The target is the probable chemoreceptor glutamine deamidase CheD from Clostridiaceae.

Target sequence: MKVGIADYKIGTSPQKLITLGLGSCVGIALYDKVKKVGGLSHIMLPDSTAFHRDVKEEKFADTAIPKMIRELCGGSLNTRNLVAKIAGGASMFKFPDKKMTSDIGRRNVEAVEKVLNELGIPILGSHTGGSVGRTMVVDLETFVVDIRTASKSITVL

Starting binder sequence: NKEEILKKLAKAFKISNKLQNLSLIIYEKTGKGDKKIIKEIDKLIDKVHKIIEELIDEYEELQ

Predicted structure:
């Protein structure tokens, strides 16, 4: 099951979830190892503004992660059995214009880590930063996460 | 050929990152996340990401 940019999907064992094209975006895999259900989110931006109404919640770390958890947990925020693995957050600018350039990749990773930490969800593995695009594949039977880059390197989380 | 696809991917990722950065700058300076300009940038990001997905699929088929 493919997850597009600014979207998330929920799945159950033995499904696989995949998201392509993680540049500065971050992929967040959540998993309940007891129920063998999980989700994969592909966020674009670190933080929503004061306009929670009429924002696309899937776009932002601070809104997408709680929304996905509520769907995983049948409307509750019972995170007791949830674990996470994350990937992405590449920096696409090696020659920064210090006056205008925002490291959106780093800001995305920091926001995702902050939200997961505040919710008490341990991050069991991460493949973040750098300057390469990533594909993230989540196996909902085992919670094995494969991180693939355009140069064909594979890292298992 | 695979080398050409990788070059196109690198360009597409840079374009996507620039669009996302522009969206964030506008969002932070105006505080209006649903502005017409941000919606148009989001449409461009969606198009670029469709291209990225197609390029990744094409690259993997050449294995």
């Amino acid at each position: 099951m493919k997850v597009g940019i600014a979207d998330y999907k929920i799945g159950t064992s033995p499904q696989k979830l995949i998201t392509l094209g993680l540049g500065s975006c971050v992929g967040i895999a959540l998993y309940d190892k007891v129920k063998k259900v999980g989700g994969l989110s592909h966020i674009m931006l670190p933080d929503s503004t004061a306009f929670h109404r009429d924002v696309k919640e899937e776009k932002f770390a601070d809104t997408a992660i709680p929304k996905m958890i509520r769907e995983l947990c049948g409307g509750s925020l019972n995170t007791r059995n949830l674990v996470a693995k994350i990937a992405g957050g590449a920096s696409m600018f090696k020659f920064p214009d210090k006056k205008m350039t925002s490291d959106i990749g780093r800001r995305n990773v920091e926001a995702v880590e902050k939200v997961l930490n505040e919710l008490g969800i341990p991050i069991l593995g991460s493949h973040t930063g750098g300057s390469v695009g990533r594909t993230m594949v989540v196996d909902l039977e085992t919670f094995v996460v494969d991180i693939r880059t355009a140069s064909k390197s594979i890292t298992v989380l | 050929n695979k080398e050409e696809i990788l070059k196109k991917l690198a360009k597409a990722f840079k374009i996507s990152n620039k669009l996302q950065n522009l969206s964030l700058i506008i969002y932070e300076k105006t505080g209006k996340g649903d502005k017409k300009i941000i919606k148009e940038i989001d449409k461009l990001i969606d198009k670029v990401h469709k291209i990225i997905e197609e390029l990744i699929d094409e690259y993997e088929e050449l294995q």

All structures and changes in binding described here were computed, and none was measured.

The first variant, L24F with E53N, scored far below the starting sequence. On the binder's first helix, Leu24 had rested against the target's Leu45 and Ile104, while Glu53 on the second helix had grazed target Gly4 and Leu20. The variant could not be placed reliably on CheD, so its contacts were unknown. A phenyl ring may have been too bulky for the leucine's space, but either change could have been responsible.

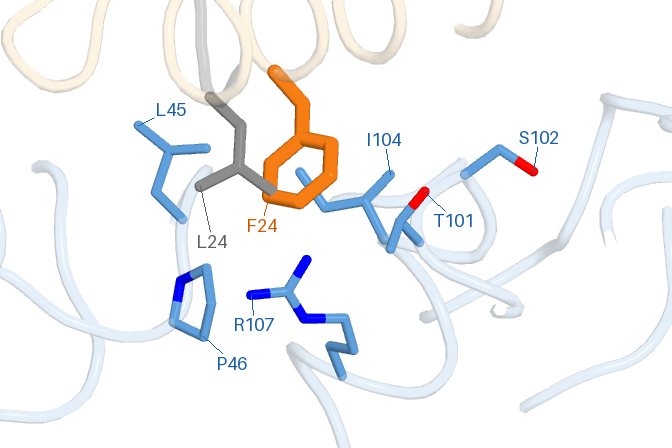
L24F, with the old side chain gray, the new one orange, and target residues including Leu45, Ile104 and Arg107 blue. In every panel, a dashed line is a polar contact in that particular model; the discussion ignores those that don't recur across predictions.

L9I and Y27K, also made on the starting sequence, were predicted to impair binding severely. Both sites lay on the first helix, where Leu9 had made only glancing contact with target Ala150, and Tyr27 with target Thr49 and Val55. No dependable bound arrangement emerged, and such light contacts did not explain so large a loss.

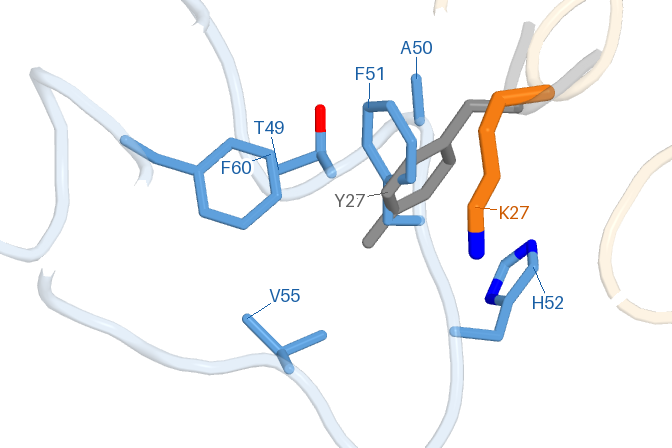
Y27K near target Thr49, Ala50, Phe51 and Val55.

Combining E28R with I45K was computed to be highly unfavorable. Binder Glu28 had formed a salt bridge with target Arg107, and Ile45, on the second helix, had lain against target Met44. The changes would have set one positive charge near another and a charged group against a nonpolar side chain. Either could have hurt, but the modelled complex was too uncertain to tell, and the starting design remained the parent sequence.

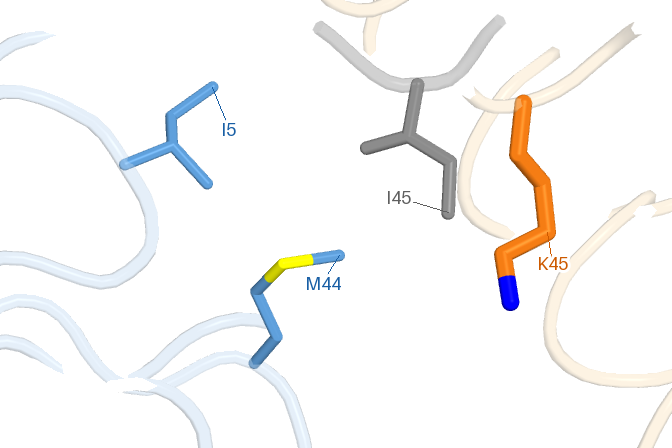
I45K beside target Ile5 and Met44.

With N17Q and K32N, the modelled interaction got stronger, and this variant became the parent sequence. On the first helix, Asn17 had hydrogen-bonded to target Ser24 and touched Met92 and Phe93. Glutamine, longer by a methylene group, stayed in contact with these target residues, reached Ile104, and hydrogen-bonded to the Met92 backbone instead. Binder Lys14 also met target Phe93, and binder Asn21 met target Met100. In the binder's loop, Asn32 gave up the lysine's faint contact with target Phe51. Glutamine's reach seemed the likelier source of the gain, although it was not tested alone.

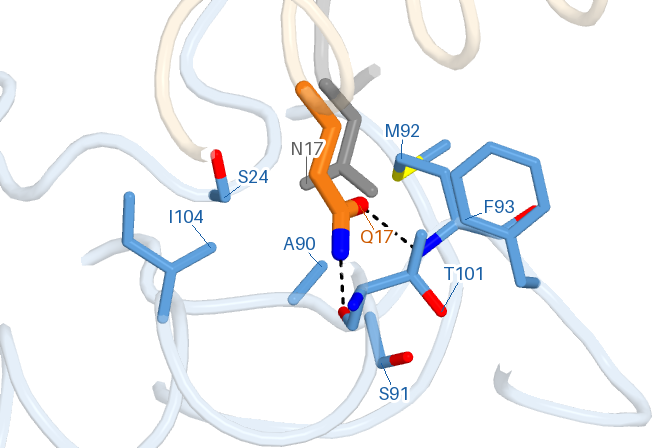
N17Q among target Ser24, Met92, Phe93 and Ile104.

F13Y together with D46K was predicted to improve binding, and both changes were carried forward. Tyr13, on the first helix, covered the same target residues as phenylalanine had: Gly21, Gly23, Met92 and Gly133. Glycines leave the backbone exposed, offering a surface that suits a flat ring. On the second helix, Asp46 had brushed target Ile5, whereas Lys46 sat near the like charge of target Lys56. Binder Asn21 also lost its contact with Met100. These contacts gave no clear reason for the improvement.

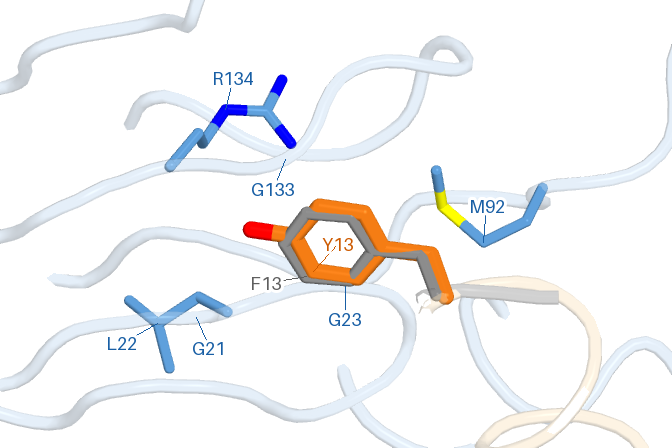
F13Y beside target Gly21, Gly23, Met92 and Gly133.

The variant carrying Q17M and K35R scored far below the parent sequence. Gln17 had touched target Ser24, Phe93 and Ile104 and hydrogen-bonded to the Met92 backbone; methionine, whose side chain cannot donate that bond, touched only Met92. In the loop, Arg35 did not keep the salt bridge from Lys35 to target Asp54. Binder Lys14 and Gln20 lost contact with target Phe93 and Met44, respectively, while binder Leu6 gained Ala150. The spread of effects suggested that the binder had shifted after losing polar anchors.

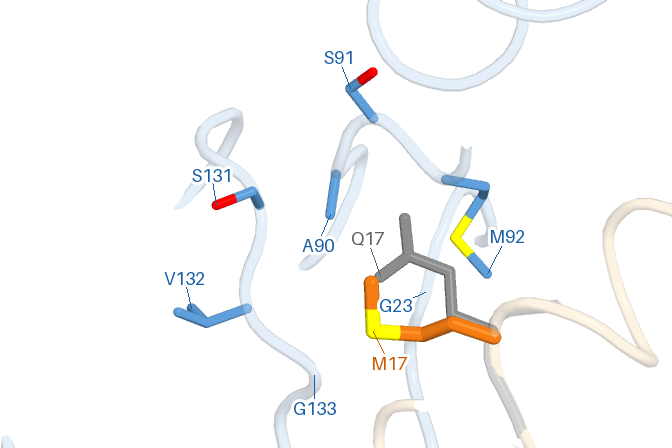
Q17M, with the old binder laid onto the new pose, near target Gly23, Ser91, Met92 and Gly133.

H49E and Y59D, both on the second helix, were predicted to be harmful as a pair. His49 had contacted target Ile5 and Gly21 and hydrogen-bonded to the Leu20 backbone, but glutamate kept only Ile5. Tyr59 had leaned on target Ala150 and bonded to its backbone, whereas aspartate merely skimmed Ala150 and Lys152. Replacing rings that can donate hydrogen bonds with carboxylates probably cost both packing and polar contact.

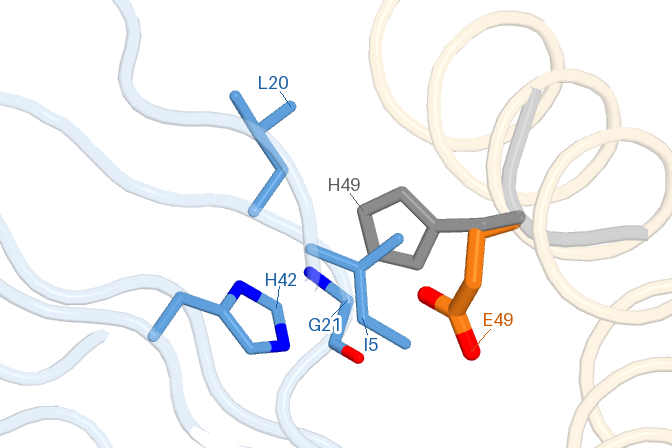
H49E among target Ile5, Leu20, Gly21 and His42.

E28S with G31R was predicted to be harmless but no help, so the parent sequence stayed. Ser28 lost the salt bridge to target Arg107 and only grazed Phe51, while Arg31 in the loop found no lasting partner. Binder Gln20 gained a hydrogen bond to the backbone of target Met44. The salt bridge thus appeared dispensable, or at least easily offset, and its loss alone was unlikely to explain the earlier result for E28R with I45K.

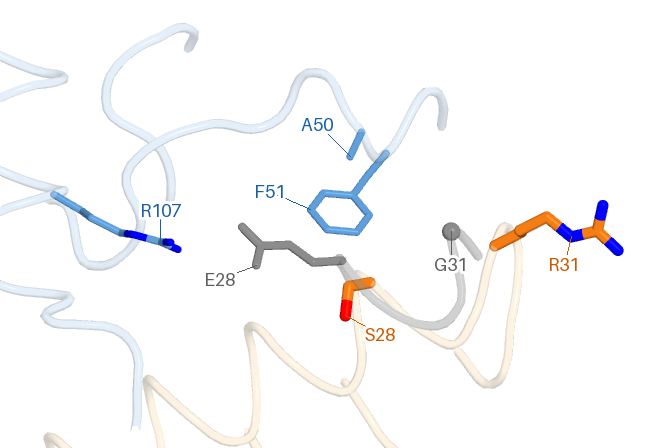
G31R and E28S near target Ala50, Phe51 and Arg107.

The modelled interaction got much weaker with Y13I and E58K, and no trustworthy complex was obtained. Glu58, on the second helix, had made no persistent contact with CheD, whereas Tyr13 had covered the target's glycine-rich patch and Met92. Suspicion therefore fell mainly on position 13, where a short, branched isoleucine would offer less flat surface than phenylalanine or tyrosine. An effect of the charge reversal could not be excluded.

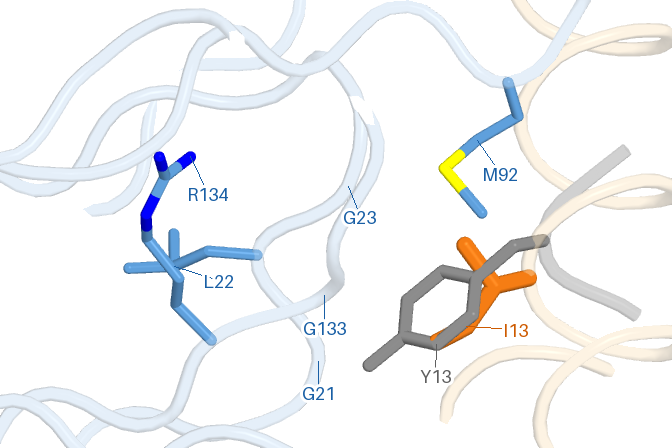
Y13I beside target Gly21, Gly23, Met92 and Gly133.

Pairing I38L with E53S on the second helix was computed to be unfavorable. Position 38 only traded a faint contact with target Lys59 for one with Phe51. In this parent sequence Glu53 lay against target Leu20, which the shorter serine scarcely reached. Binder His49 also lost its bond to the Leu20 backbone and its contact with Gly21, although binder Asp57 gained a salt bridge to target Lys2. Both variants that shortened residue 53 had now fared worse, hinting that its length helped seat this helix.

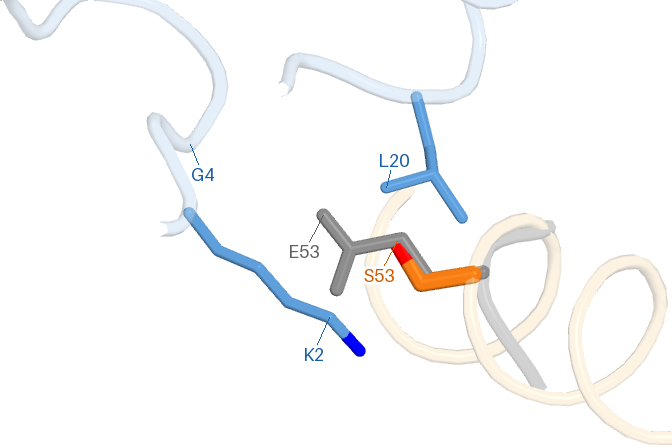
E53S near target Lys2, Gly4 and Leu20.

K18F and Q20I, on the first helix, were together predicted to be helpful and entered the parent sequence. Lys18 had touched target Phe93; phenylalanine met both Phe93 and Phe95. Ile20 gave up glutamine's hydrogen bond to target Ser24, but kept Met44 and added Leu45. Elsewhere, binder Gln17 gained a hydrogen bond to the Phe93 backbone, and binder Tyr27 settled against target Ala50. Burying nonpolar side chains against these aromatic and aliphatic patches plausibly outweighed the lost bond, though the two contributions could not be separated.

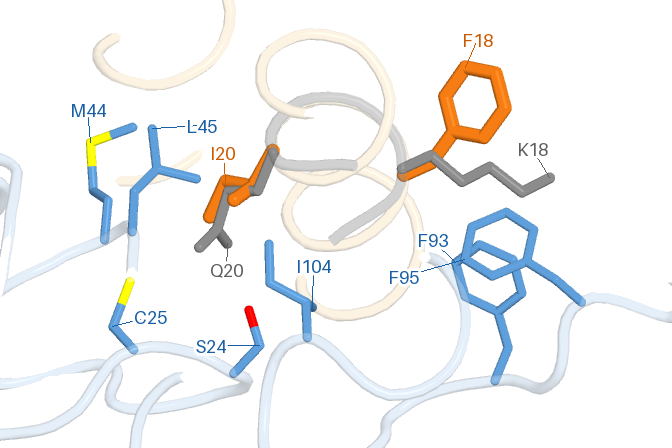
Q20I and K18F among target Ser24, Met44, Leu45, Phe93 and Phe95.

A variant with L6K and K14M scored about level with the new parent sequence and was not kept. On the first helix, Lys6 retained little of leucine's contact with target Ala150, while Met14 reached target Met92 as well as Phe93. However, binder Gln17 lost its bond to the Phe93 backbone, and binder Phe18 and Tyr27 parted from target Phe95 and Ala50, respectively. Gains and losses may have cancelled.

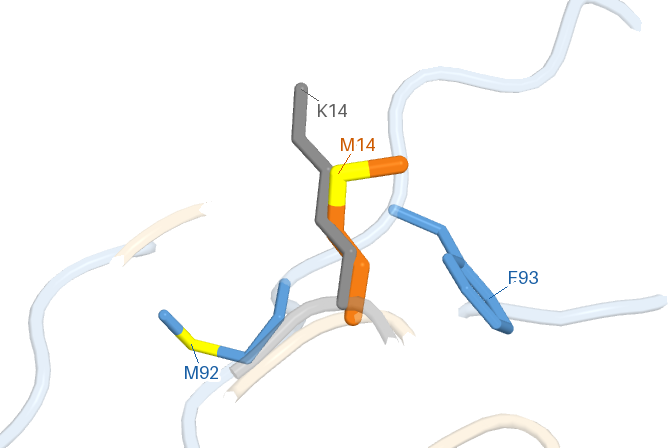
K14M beside target Met92 and Phe93.

K7R with K43R was computed to be neutral, leaving the parent sequence in place. These sites, one on each helix, made no sustained contact with the target before or after. Both changes also preserved the positive charge, consistent with the lack of effect.

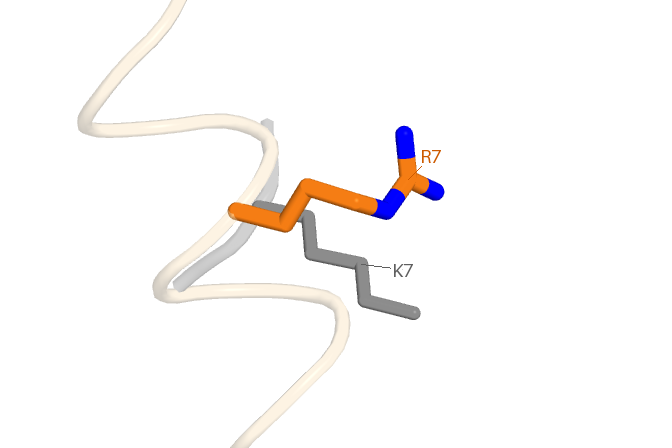
K7R, with no target residue close enough to be drawn.

After I25V and I52L, the modelled interaction was about as strong as before, and neither was retained. Valine on the first helix lost a marginal contact with target Thr101, and leucine on the second brushed target Gly21 just as isoleucine had. Binder His49 lost its Leu20 backbone bond and its Gly21 contact without evident cost, so those same losses were probably not the whole explanation for the result of I38L with E53S.

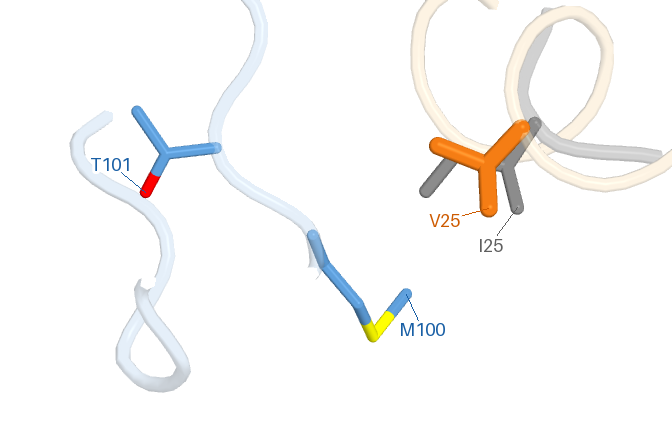
I25V near target Met100 and Thr101.

K46L and E60K, on the second helix, were predicted to make little difference and were set aside. Leu46 removed the positive charge near target Lys56 and lightly touched Ile5, but Lys60 brought a positive charge close to target Arg148. One repulsion may simply have replaced another. Binder Tyr27 also lost its contact with target Ala50.

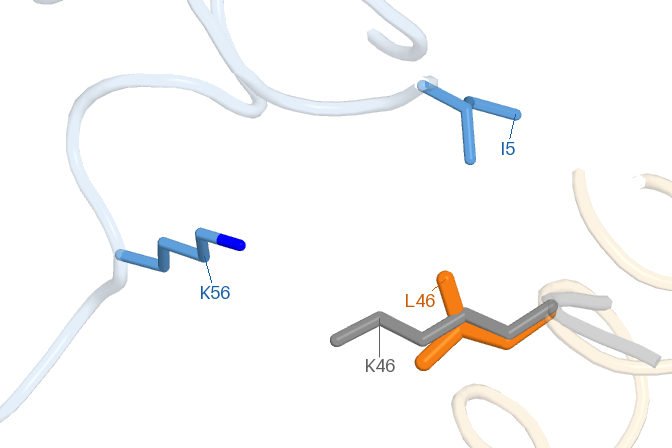
K46L beside target Ile5 and Lys56.

K14R with E60N scored about the same as the parent sequence, which was retained. Like methionine before it, Arg14 reached target Met92 in addition to Phe93. Asn60 exchanged a slight contact with target Arg148 for one with Lys152, and binder Tyr27 again left target Ala50. In neither variant had extra contact from position 14 come with a net benefit.

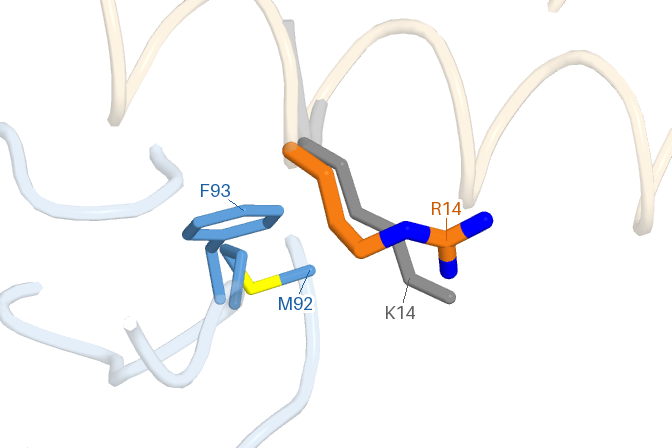
K14R beside target Met92 and Phe93.

The best design overall therefore carried F13Y, N17Q, K18F, Q20I, K32N and D46K. It scored far above the starting design, and its interface was predicted with confidence.

Final binder sequence: NKEEILKKLAKAYKISQFLINLSLIIYEKTGNGDKKIIKEIDKLIKKVHKIIEELIDEYEELQ

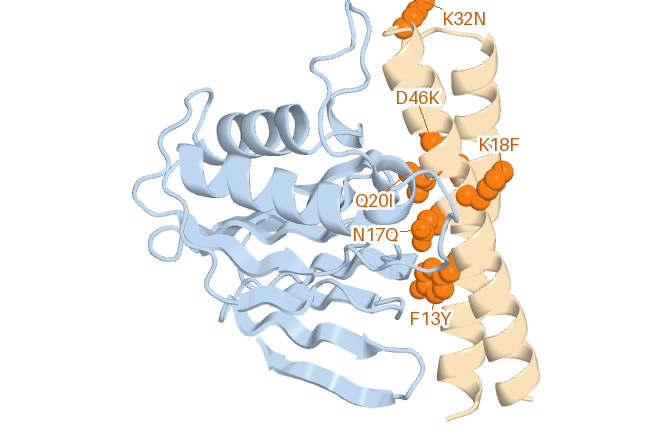
The whole final complex, with the target pale blue, the binder pale orange, and side chains that differ from the start as orange spheres.

The predictions favored a binder whose first helix matched CheD's nonpolar patches and exposed backbone. At binder position 13 that meant an aromatic ring over target Gly21, Gly23, Met92 and Gly133, and at 17 a glutamine able to bond to the backbone of target Met92 and Phe93. It also meant phenylalanine at 18 against target Phe93 and Phe95, and aliphatic side chains at 20 and 24 against the target's Met44 and Leu45 patch. On the second helix, the favored design kept Ile45 against target Met44, His49 against Ile5 and Gly21, Glu53 and Ile56 near Leu20, and Tyr59 on Ala150. Binder Asp42 formed a salt bridge with target Lys59, though neither it nor Ile56 was varied.

Because changes came in pairs, these preferences remained inferences. The predictions tolerated the substitutions tried at binder positions 7, 14, 25, 43, 52 and 60, as well as serine at 28. They argued against removing the ring at 13, losing hydrogen bonding at 17, enlarging Leu24, shortening Glu53, or placing charged side chains at 45, 49 and 59.